# Reading a nanobody interface with a RidA family protein

The target is a RidA family protein from Eubacteriales: MEKITKIETVEVAISRNGISQAVRFGNVLFVSGQVGEDIQGNIPKGIEAQVELAIENARRILRAAGSDLDKVLMCRCFLQKQEDFAGMNQVYFKYFGDAKVGPARYTVVAPPVADCYLFEIAMFAVVE

The starting nanobody, numbered sequentially rather than by an antibody scheme: QVQLVESGGGLVQAGGSLRLSCAASGITVSKNWMAWYRQDPGKQRALVARIYGNGTTKYDDSVKGRFTISRDNAKNTVHLQMNSLKPEDTAVYYCNALDYSTADYYWGQGTQVTVSS

Here is the predicted structure of the unmutated complex.
């Protein structure tokens, strides 16, 4: 029977409501949606800063699991506003634009639950 | 409709210089990723130089210190200044753009650079 294990790092905000930062099943990781908020609760202004912080938060979780951004299979991107799509892509492709095989991507305008979050990203990745 | 038109290729002796130009329409070079790639016969295109929308640059190690990517925002044109050319630099060079507003890639038709020894 495959084991389900929790991935957790103190470098990213830890949820106390039972939502794991990531879950591992076999060699596959499921990374919870990350927003542009640091461990002190600071949310930078503007889409570019928030996308950068959200991706860096995801990177910290991936690294805690023995993975990294070059092992990402799928990104699901959620925007507060359509007008931020270009700014999102500017940062996103700084991280993923040089990948030999870039991750699959799903992008929608589907507001994260709080108005201050301009962007949220969830990832599927592998551990090798 | 995005179009990228390269110019400035040709034949040059080793040690010489060339300046490639990419005239863009339908995309604003100052706001988007712009790049030069090269292609050798039977190989995939490889990055030579890129300039991101924020003006930062990236270079392949083999061209650092010899090539410079730049843009002329008034003419909506991207350049590759190629100095100290070597026979190994012989290839077809392509202009590439990523439109941040659509996440679409675009390619020019290519310009031949030939460096004779």
């Amino acid at each position: 029977m495959e084991k389900i294990t929790k991935i957790e790092t103190v470098e990213v905000a830890i949820s106390r409501n039972g939502i794991s930062q990531a879950v591992r099943f076999g060699n596959v990781l499921f990374v919870s949606g990350q927003v542009g908020e640091d461990i002190q609760g600071n949310i930078p202004k503007g889409i570019e800063a928030q996308v950068e912080l959200a991706i860096e938060n995801a990177r910290r979780i991936l690294r805690a699991a023995g993975s990294d951004l070059d092992k990402v299979l799928m990104c699901r991107c959620f925007l507060q506003k359509q007008e931020d799509f270009a700014g999102m892509n500017q940062v996103y492709f700084k991280y993923f634009g040089d990948a030999k095989v870039g991750p699959a991507r799903y992008t929608v305008v589907a507001p994260p639950v709080a108005d201050c979050y301009l962007f949220e990203i969830a990832m599927f990745a592998v551990v090798e | 409709q995005v179009q990228l038109v390269e110019s400035g290729g040709g034949l040059v002796q080793a040690g010489g210089s060339l300046r490639l130009s990419c005239a863009a329409s339908g995309i604003t070079v100052s706001k988007n990723w712009m790049a030069w790639y090269r292609q050798d016969p039977g190989k995939q295109r490889a990055l030579v130089a890129r300039i991101y929308g924020n003006g930062t640059t990236k270079y392949d190690d083999s061209v650092k210190g010899r090539f410079t990517i730049s843009r002329d925002n008034a003419k909506n044109t991207v350049h590759l200044q190629m100095n100290s050319l070597k026979p190994e630099d012989t290839a077809v060079y392509y202009c590439n753009a990523l439109d941040y507003s659509t996440a679409d890639y675009y390619w020019g038709q290519g310009t031949q650079v030939t460096v004779s020894s």

However plausible they look, the structures and binding effects described here are computed, not measured.

## CDR2 charges and CDR3 packing

Is the R50->H mutant worse at binding than its parent, the starting sequence?

Prediction: Yes, worse. In CDR2, R50 forms a salt bridge with D98 in a target loop. Histidine is shorter and mostly uncharged, so it probably cannot keep that pairing, though the mutant has no reliable pose to confirm this.

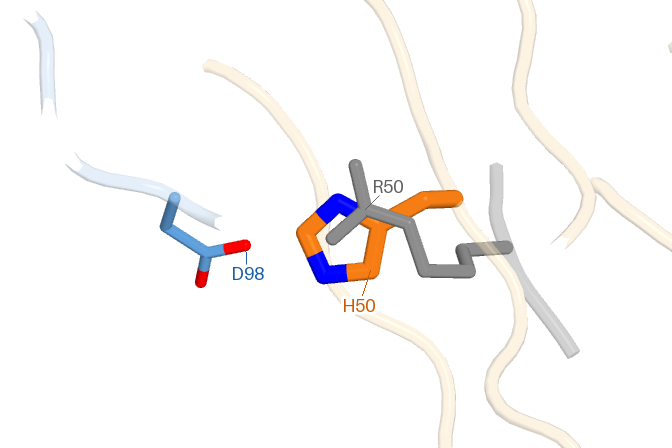
R50->H beside target D98, with the old side chain gray, the new one orange and target residues blue. These views use one predicted model apiece and draw its polar contacts as dashes; some don't hold up in repeat predictions, and the text doesn't count them.

Quick check on K31->T, Y100->N and T102->M together: gain, loss, or wash?

Prediction: Loss. In CDR3, Y100 rests against the target's helical residues A86, N89 and Q90 and makes a backbone hydrogen bond to N89. Binder K31 and T102 only graze target Q90 and F85, respectively. Losing the ring is a plausible cause, but the mutations come together and their contacts are unresolved.

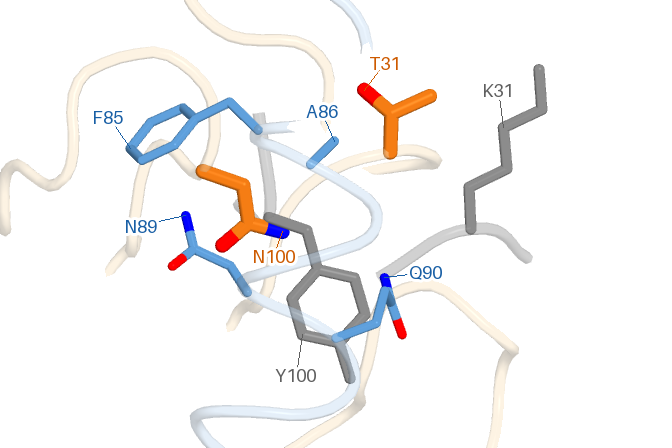
Y100->N and K31->T with target F85, A86, N89 and Q90.

Which bin fits R50->K, K58->R and Y100->D combined: stronger binder, weaker binder, or no change?

Prediction: Weaker binder. Binder R50 and K58 both pair with target D98, and the swaps keep their charges while altering their reach. Aspartate at 100 replaces a broad packing surface with a small charge that is costly to bury. With no dependable pose, any of the three could be responsible.

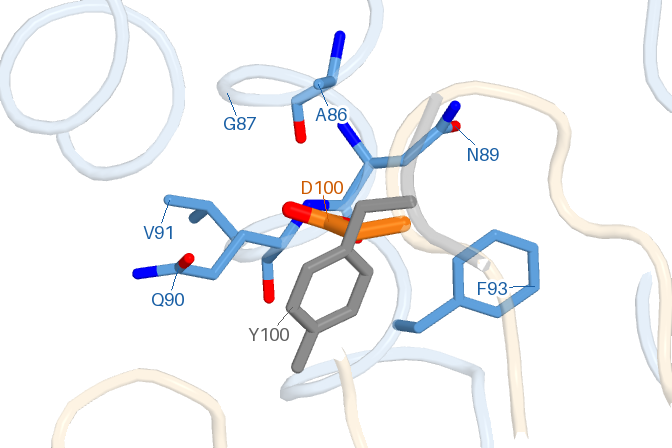
Y100->D laid onto the parent's pose, near target A86, N89, Q90 and F93.

Is it true, as my colleague thinks, that Y100->L binds more poorly than the parent sequence, or would you disagree?

Prediction: It binds more poorly. Leucine is hydrophobic, yet the mutant cannot be placed confidently on the target. This single mutation suggests that target A86, N89 and Q90 suit tyrosine's flat, polar-tipped ring better than a branched chain.

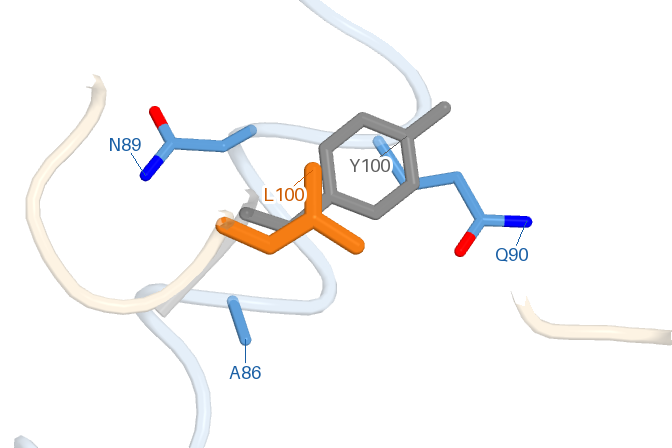
Y100->L with target A86, N89 and Q90.

Verdict on K58->Y?

Prediction: Detrimental. In CDR2, K58 lies against target D98 and forms a salt bridge with it. Tyrosine offers bulk but no positive charge, which likely explains the loss, although its own position is uncertain.

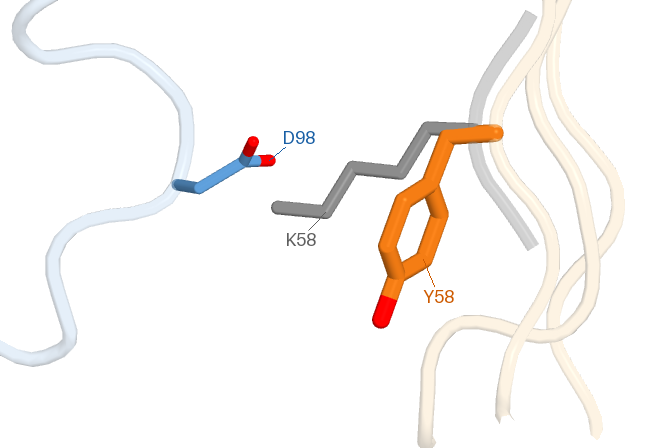
K58->Y beside target D98.

Does a mutant with R50->S and A103->S bind worse than the parent sequence?

Prediction: Yes, worse. Serine cannot reproduce the salt bridge from R50 to target D98, and at 103 it puts a hydroxyl where alanine meets the ring of target F93. Either could hurt, and no trustworthy pose emerges.

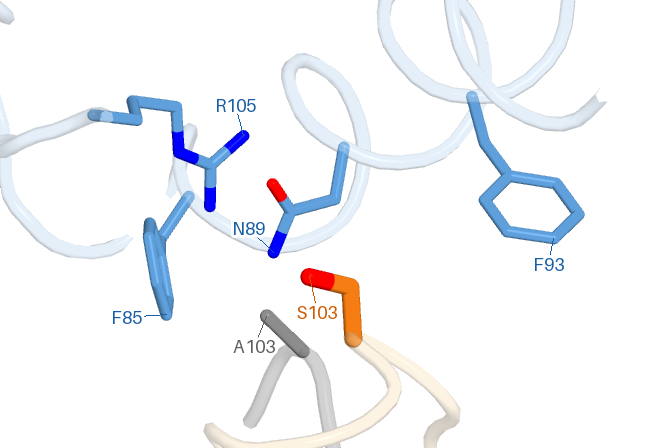
A103->S among target F85, N89, F93 and R105.

Quick check on Y105->F: gain, loss, or wash?

Prediction: Gain. In CDR3, Y105 only brushes target F93 and G97, whereas phenylalanine settles against F93. Removing the hydroxyl probably lets the ring join this nonpolar patch without burying a polar group. The parent sequence now carries F105.

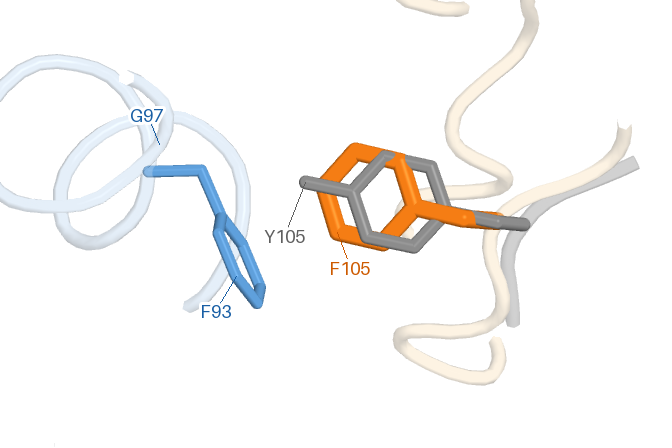
Y105->F with target F93 and G97.

## Along the target's helical face

Where do Y52->H, N54->D and S101->E together belong: stronger binder, weaker binder, or no change?

Prediction: Stronger binder. In CDR2, Y52 has no lasting target contact, but H52 lies against target K94. Where N54 merely skims target Q90, D54 makes a backbone hydrogen bond to it and a salt bridge with K94. Binder G53 also gains a backbone hydrogen bond to Q90.

In CDR3, E101 packs against target A86, replacing serine's faint contact with F85 and A86. Pairing an acid with the target's lysine is an appealing explanation, but no mutation is isolated here. All three enter the parent sequence.

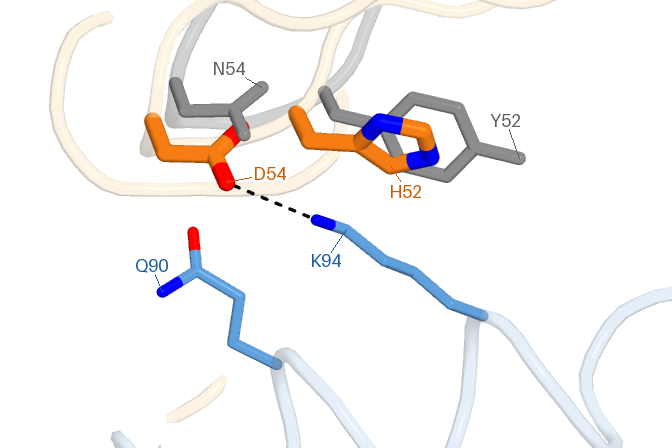
N54->D and Y52->H with target Q90 and K94.

A colleague asks whether L98->P with T102->I binds more poorly or more strongly than the parent sequence. What is your opinion?

Prediction: Far more poorly. Binder L98 sits against target F93, while T102 hardly reaches target F85. Proline may both remove that packing and distort the base of CDR3, but the new contacts are unresolved and isoleucine could contribute.

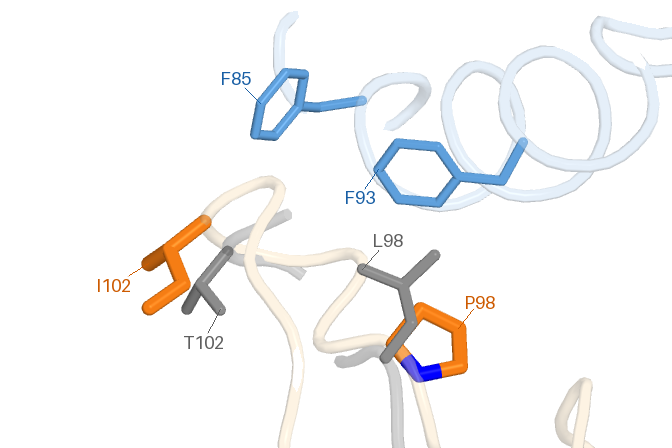
L98->P and T102->I with target F85 and F93.

Verdict on T56->S?

Prediction: Neutral. In CDR2, threonine only grazes target K94, while serine, a methyl group smaller, forms a hydrogen bond to it. Such a bond may earn little when water can serve the lysine equally well. The parent sequence keeps T56.

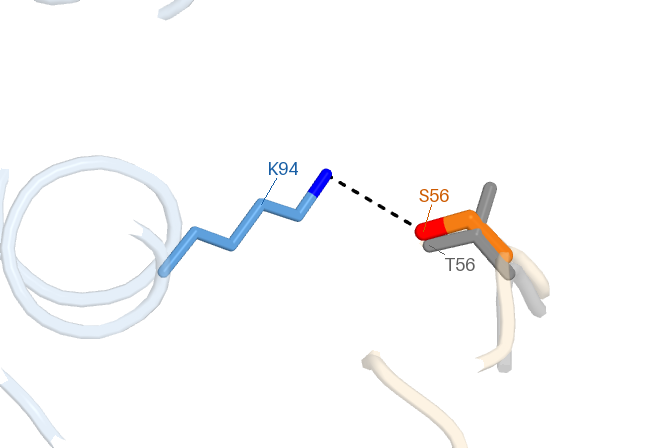
T56->S beside target K94.

## Where the target's helix meets its loop

Is the W33->R mutant worse at binding than the parent sequence?

Prediction: No, they are comparable. In CDR1, W33 covers target F93 and G97. Arginine instead forms a hydrogen bond to the G97 backbone and a salt bridge with target D98, against which binder L47 and R50 now pack.

Meanwhile, binder G53 and D54 lose their backbone bonds to target Q90, and F105 leaves target F93. Gains on the loop seem to offset losses on the helix, and W33 stays.

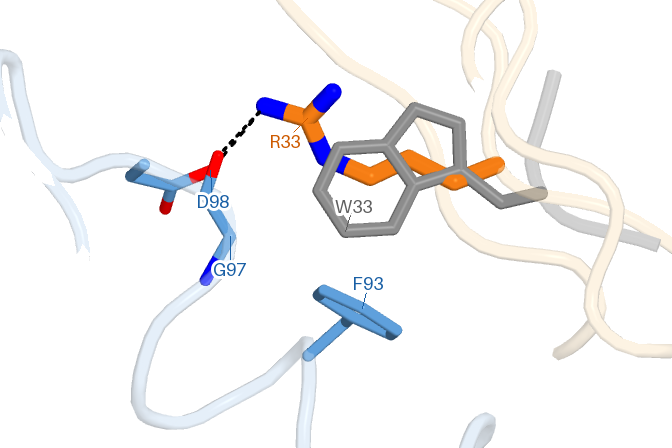
W33->R with target F93, G97 and D98.

Quick check on K58->R with Y100->H: gain, loss, or wash?

Prediction: A large loss. Arginine keeps the charge that K58 offers target D98 but changes its shape. Histidine is a smaller, more polar ring than the tyrosine on target A86, N89 and Q90. No reliable pose results; the earlier leucine mutant makes position 100 a suspect without clearing R58.

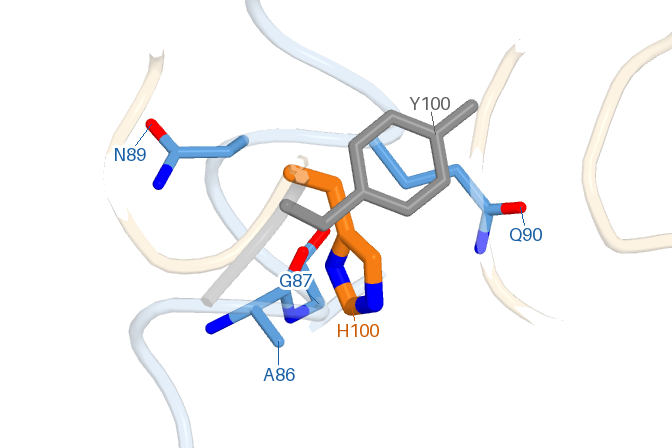
Y100->H laid onto the parent's pose, near target A86, G87, N89 and Q90.

Which bin takes R50->Y with D54->L: stronger binder, weaker binder, or no change?

Prediction: A much weaker binder. The mutations remove the charges behind two salt bridges, from R50 to target D98 and from D54 to target K94. D54 also supplies a backbone bond to target Q90. Uncharged bulk probably suits these polar partners poorly, though the pose is uncertain and neither mutation's share is known.

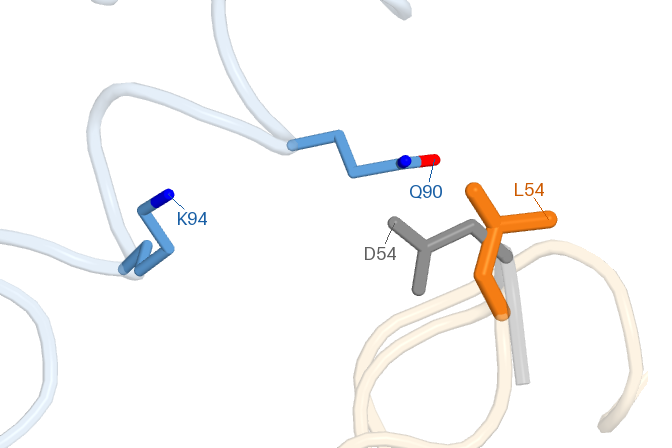
D54->L with target Q90 and K94.

My colleague wonders whether W33->A weakens or strengthens binding relative to the parent sequence. What would you say?

Prediction: It weakens binding. Alanine gives up tryptophan's packing against target F93 and G97 and finds no stable partner. As with arginine, binder G53 and D54 lose their bonds to target Q90 and F105 leaves F93, but here nothing appears to compensate.

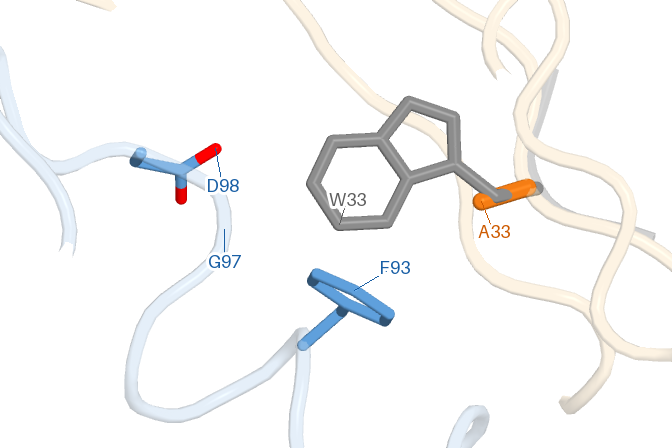
W33->A with target F93, G97 and D98.

Verdict on W33->F, H52->Y and A103->E together?

Prediction: Strongly detrimental. Phenylalanine shrinks the ring over target F93 and G97, and tyrosine replaces the histidine that meets target K94. Glutamate puts a long, charged chain where alanine fits against F93. That looks unfavorable, but with three mutations and no credible pose, the cause remains open.

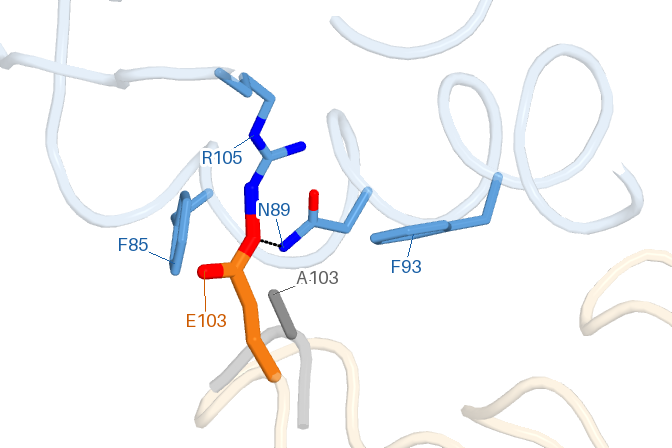
A103->E among target F85, N89, F93 and R105.

Does a mutant with W33->L and T56->S bind worse than the parent sequence?

Prediction: No, it binds better. L33 only brushes target F93 and G97, where tryptophan packs, and S56 touches target K94 as lightly as threonine does. The gains lie elsewhere: framework Y37 now packs against target A99 and K100 and forms a hydrogen bond to the A99 backbone. Binder R50 loses its salt bridge to target D98, and G53 and D54 lose their backbone bonds to target Q90.

A medium-sized side chain at 33 may let the framework approach the loop while filling space that alanine leaves empty. T56->S alone is neutral, which points toward leucine, although the two may cooperate. Both enter the parent sequence.

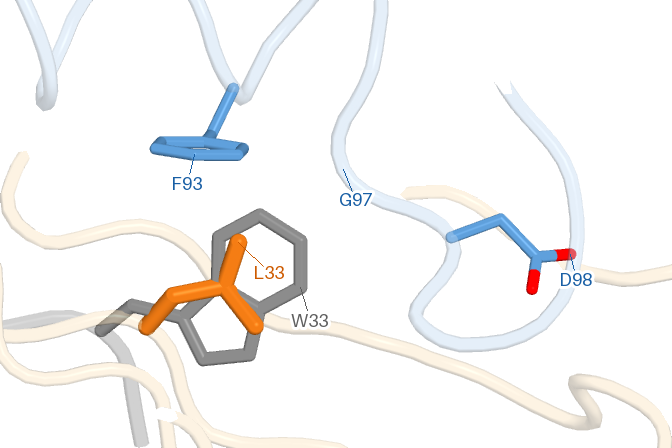
W33->L with target F93, G97 and D98.

## CDR3 and its neighbors

Quick check on L33->M, R50->K and Y100->I: gain, loss, or wash?

Prediction: A large loss. M33 packs against target G97, which leucine only skims. In the parent, R50 rests on G97 and bonds to the backbone of target K94; lysine bonds to the backbone of target F93 instead.

I100 keeps tyrosine's contacts with target A86 and N89, including the backbone bond, but loses Q90. Binder Y37 also parts from target K100. Thinner coverage of the helix fits the other losses at binder position 100, though all three mutations may matter.

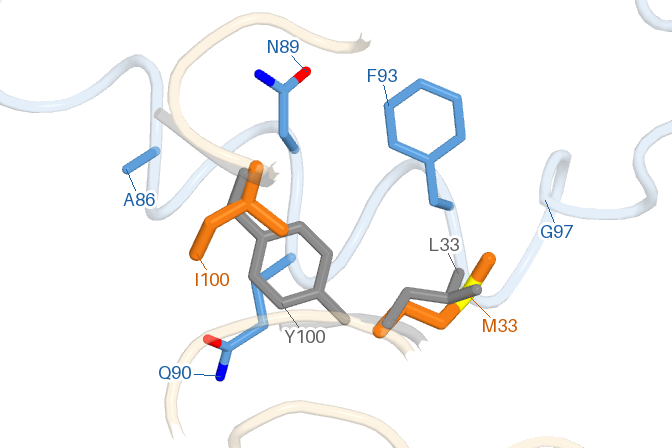
Y100->I and L33->M with target A86, N89, Q90, F93 and G97.

How would you sort T102->L, A103->T and F105->L together: stronger binder, weaker binder, or no change?

Prediction: A much weaker binder. L102 loses threonine's slight contact with target F85. T103 keeps alanine's packing against target F93 and adds a hydrogen bond to target N89. Binder F105 now lies against target A99 in the parent, and leucine does likewise, but framework W107 loses its own contact with A99. These modest shifts do not readily explain so large a drop.

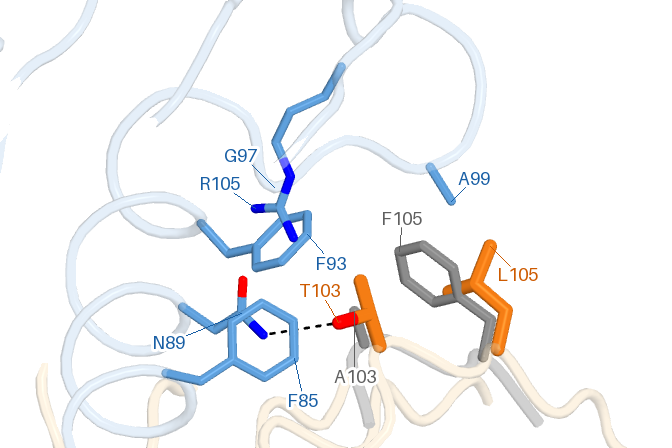
A103->T and F105->L with target F85, N89, F93, G97, A99 and R105.

## The whole interface

The best design overall carries W33->L, Y52->H, N54->D, T56->S, S101->E and Y105->F. It is predicted to bind far better than the starting nanobody, and its interface is modelled with confidence.

Its sequence is: QVQLVESGGGLVQAGGSLRLSCAASGITVSKNLMAWYRQDPGKQRALVARIHGDGSTKYDDSVKGRFTISRDNAKNTVHLQMNSLKPEDTAVYYCNALDYETADFYWGQGTQVTVSS

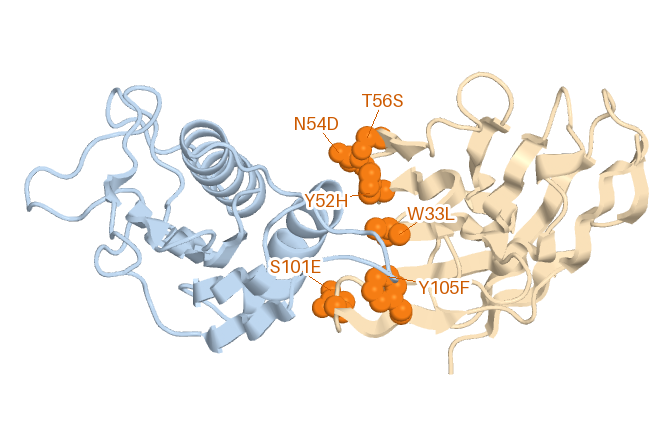
The final complex, with the target pale blue, the binder pale orange and side chains that differ from the start as orange spheres.

On the target's helical face, the predictions favor tyrosine at binder position 100, spanning target A86, N89 and Q90. Every mutant replacing it fares worse, although only leucine is tested alone. Beside target F93, they favor the nonpolar binder residues L98 and A103. Near target K94, they favor histidine at 52 and an acid at 54, supported as a group with E101.

Toward the target's loop, the predictions favor phenylalanine over tyrosine at binder position 105, and leucine at 33 alongside S56. In that arrangement, F105 and framework Y37, R45 and W107 together cover target A99 and K100. They also favor keeping R50, which ends up against target G97 and the K94 backbone, and lysine over tyrosine at 58, at least in the starting interface.

The predictions argue against trimming binder position 33 to alanine or removing the CDR2 charges. Less certainly, since the evidence comes from combined mutations, they disfavor proline at 98 and larger or polar side chains at 103. They do not reward every added hydrogen bond or salt bridge, so weigh each new contact against what the rest of the interface gives up.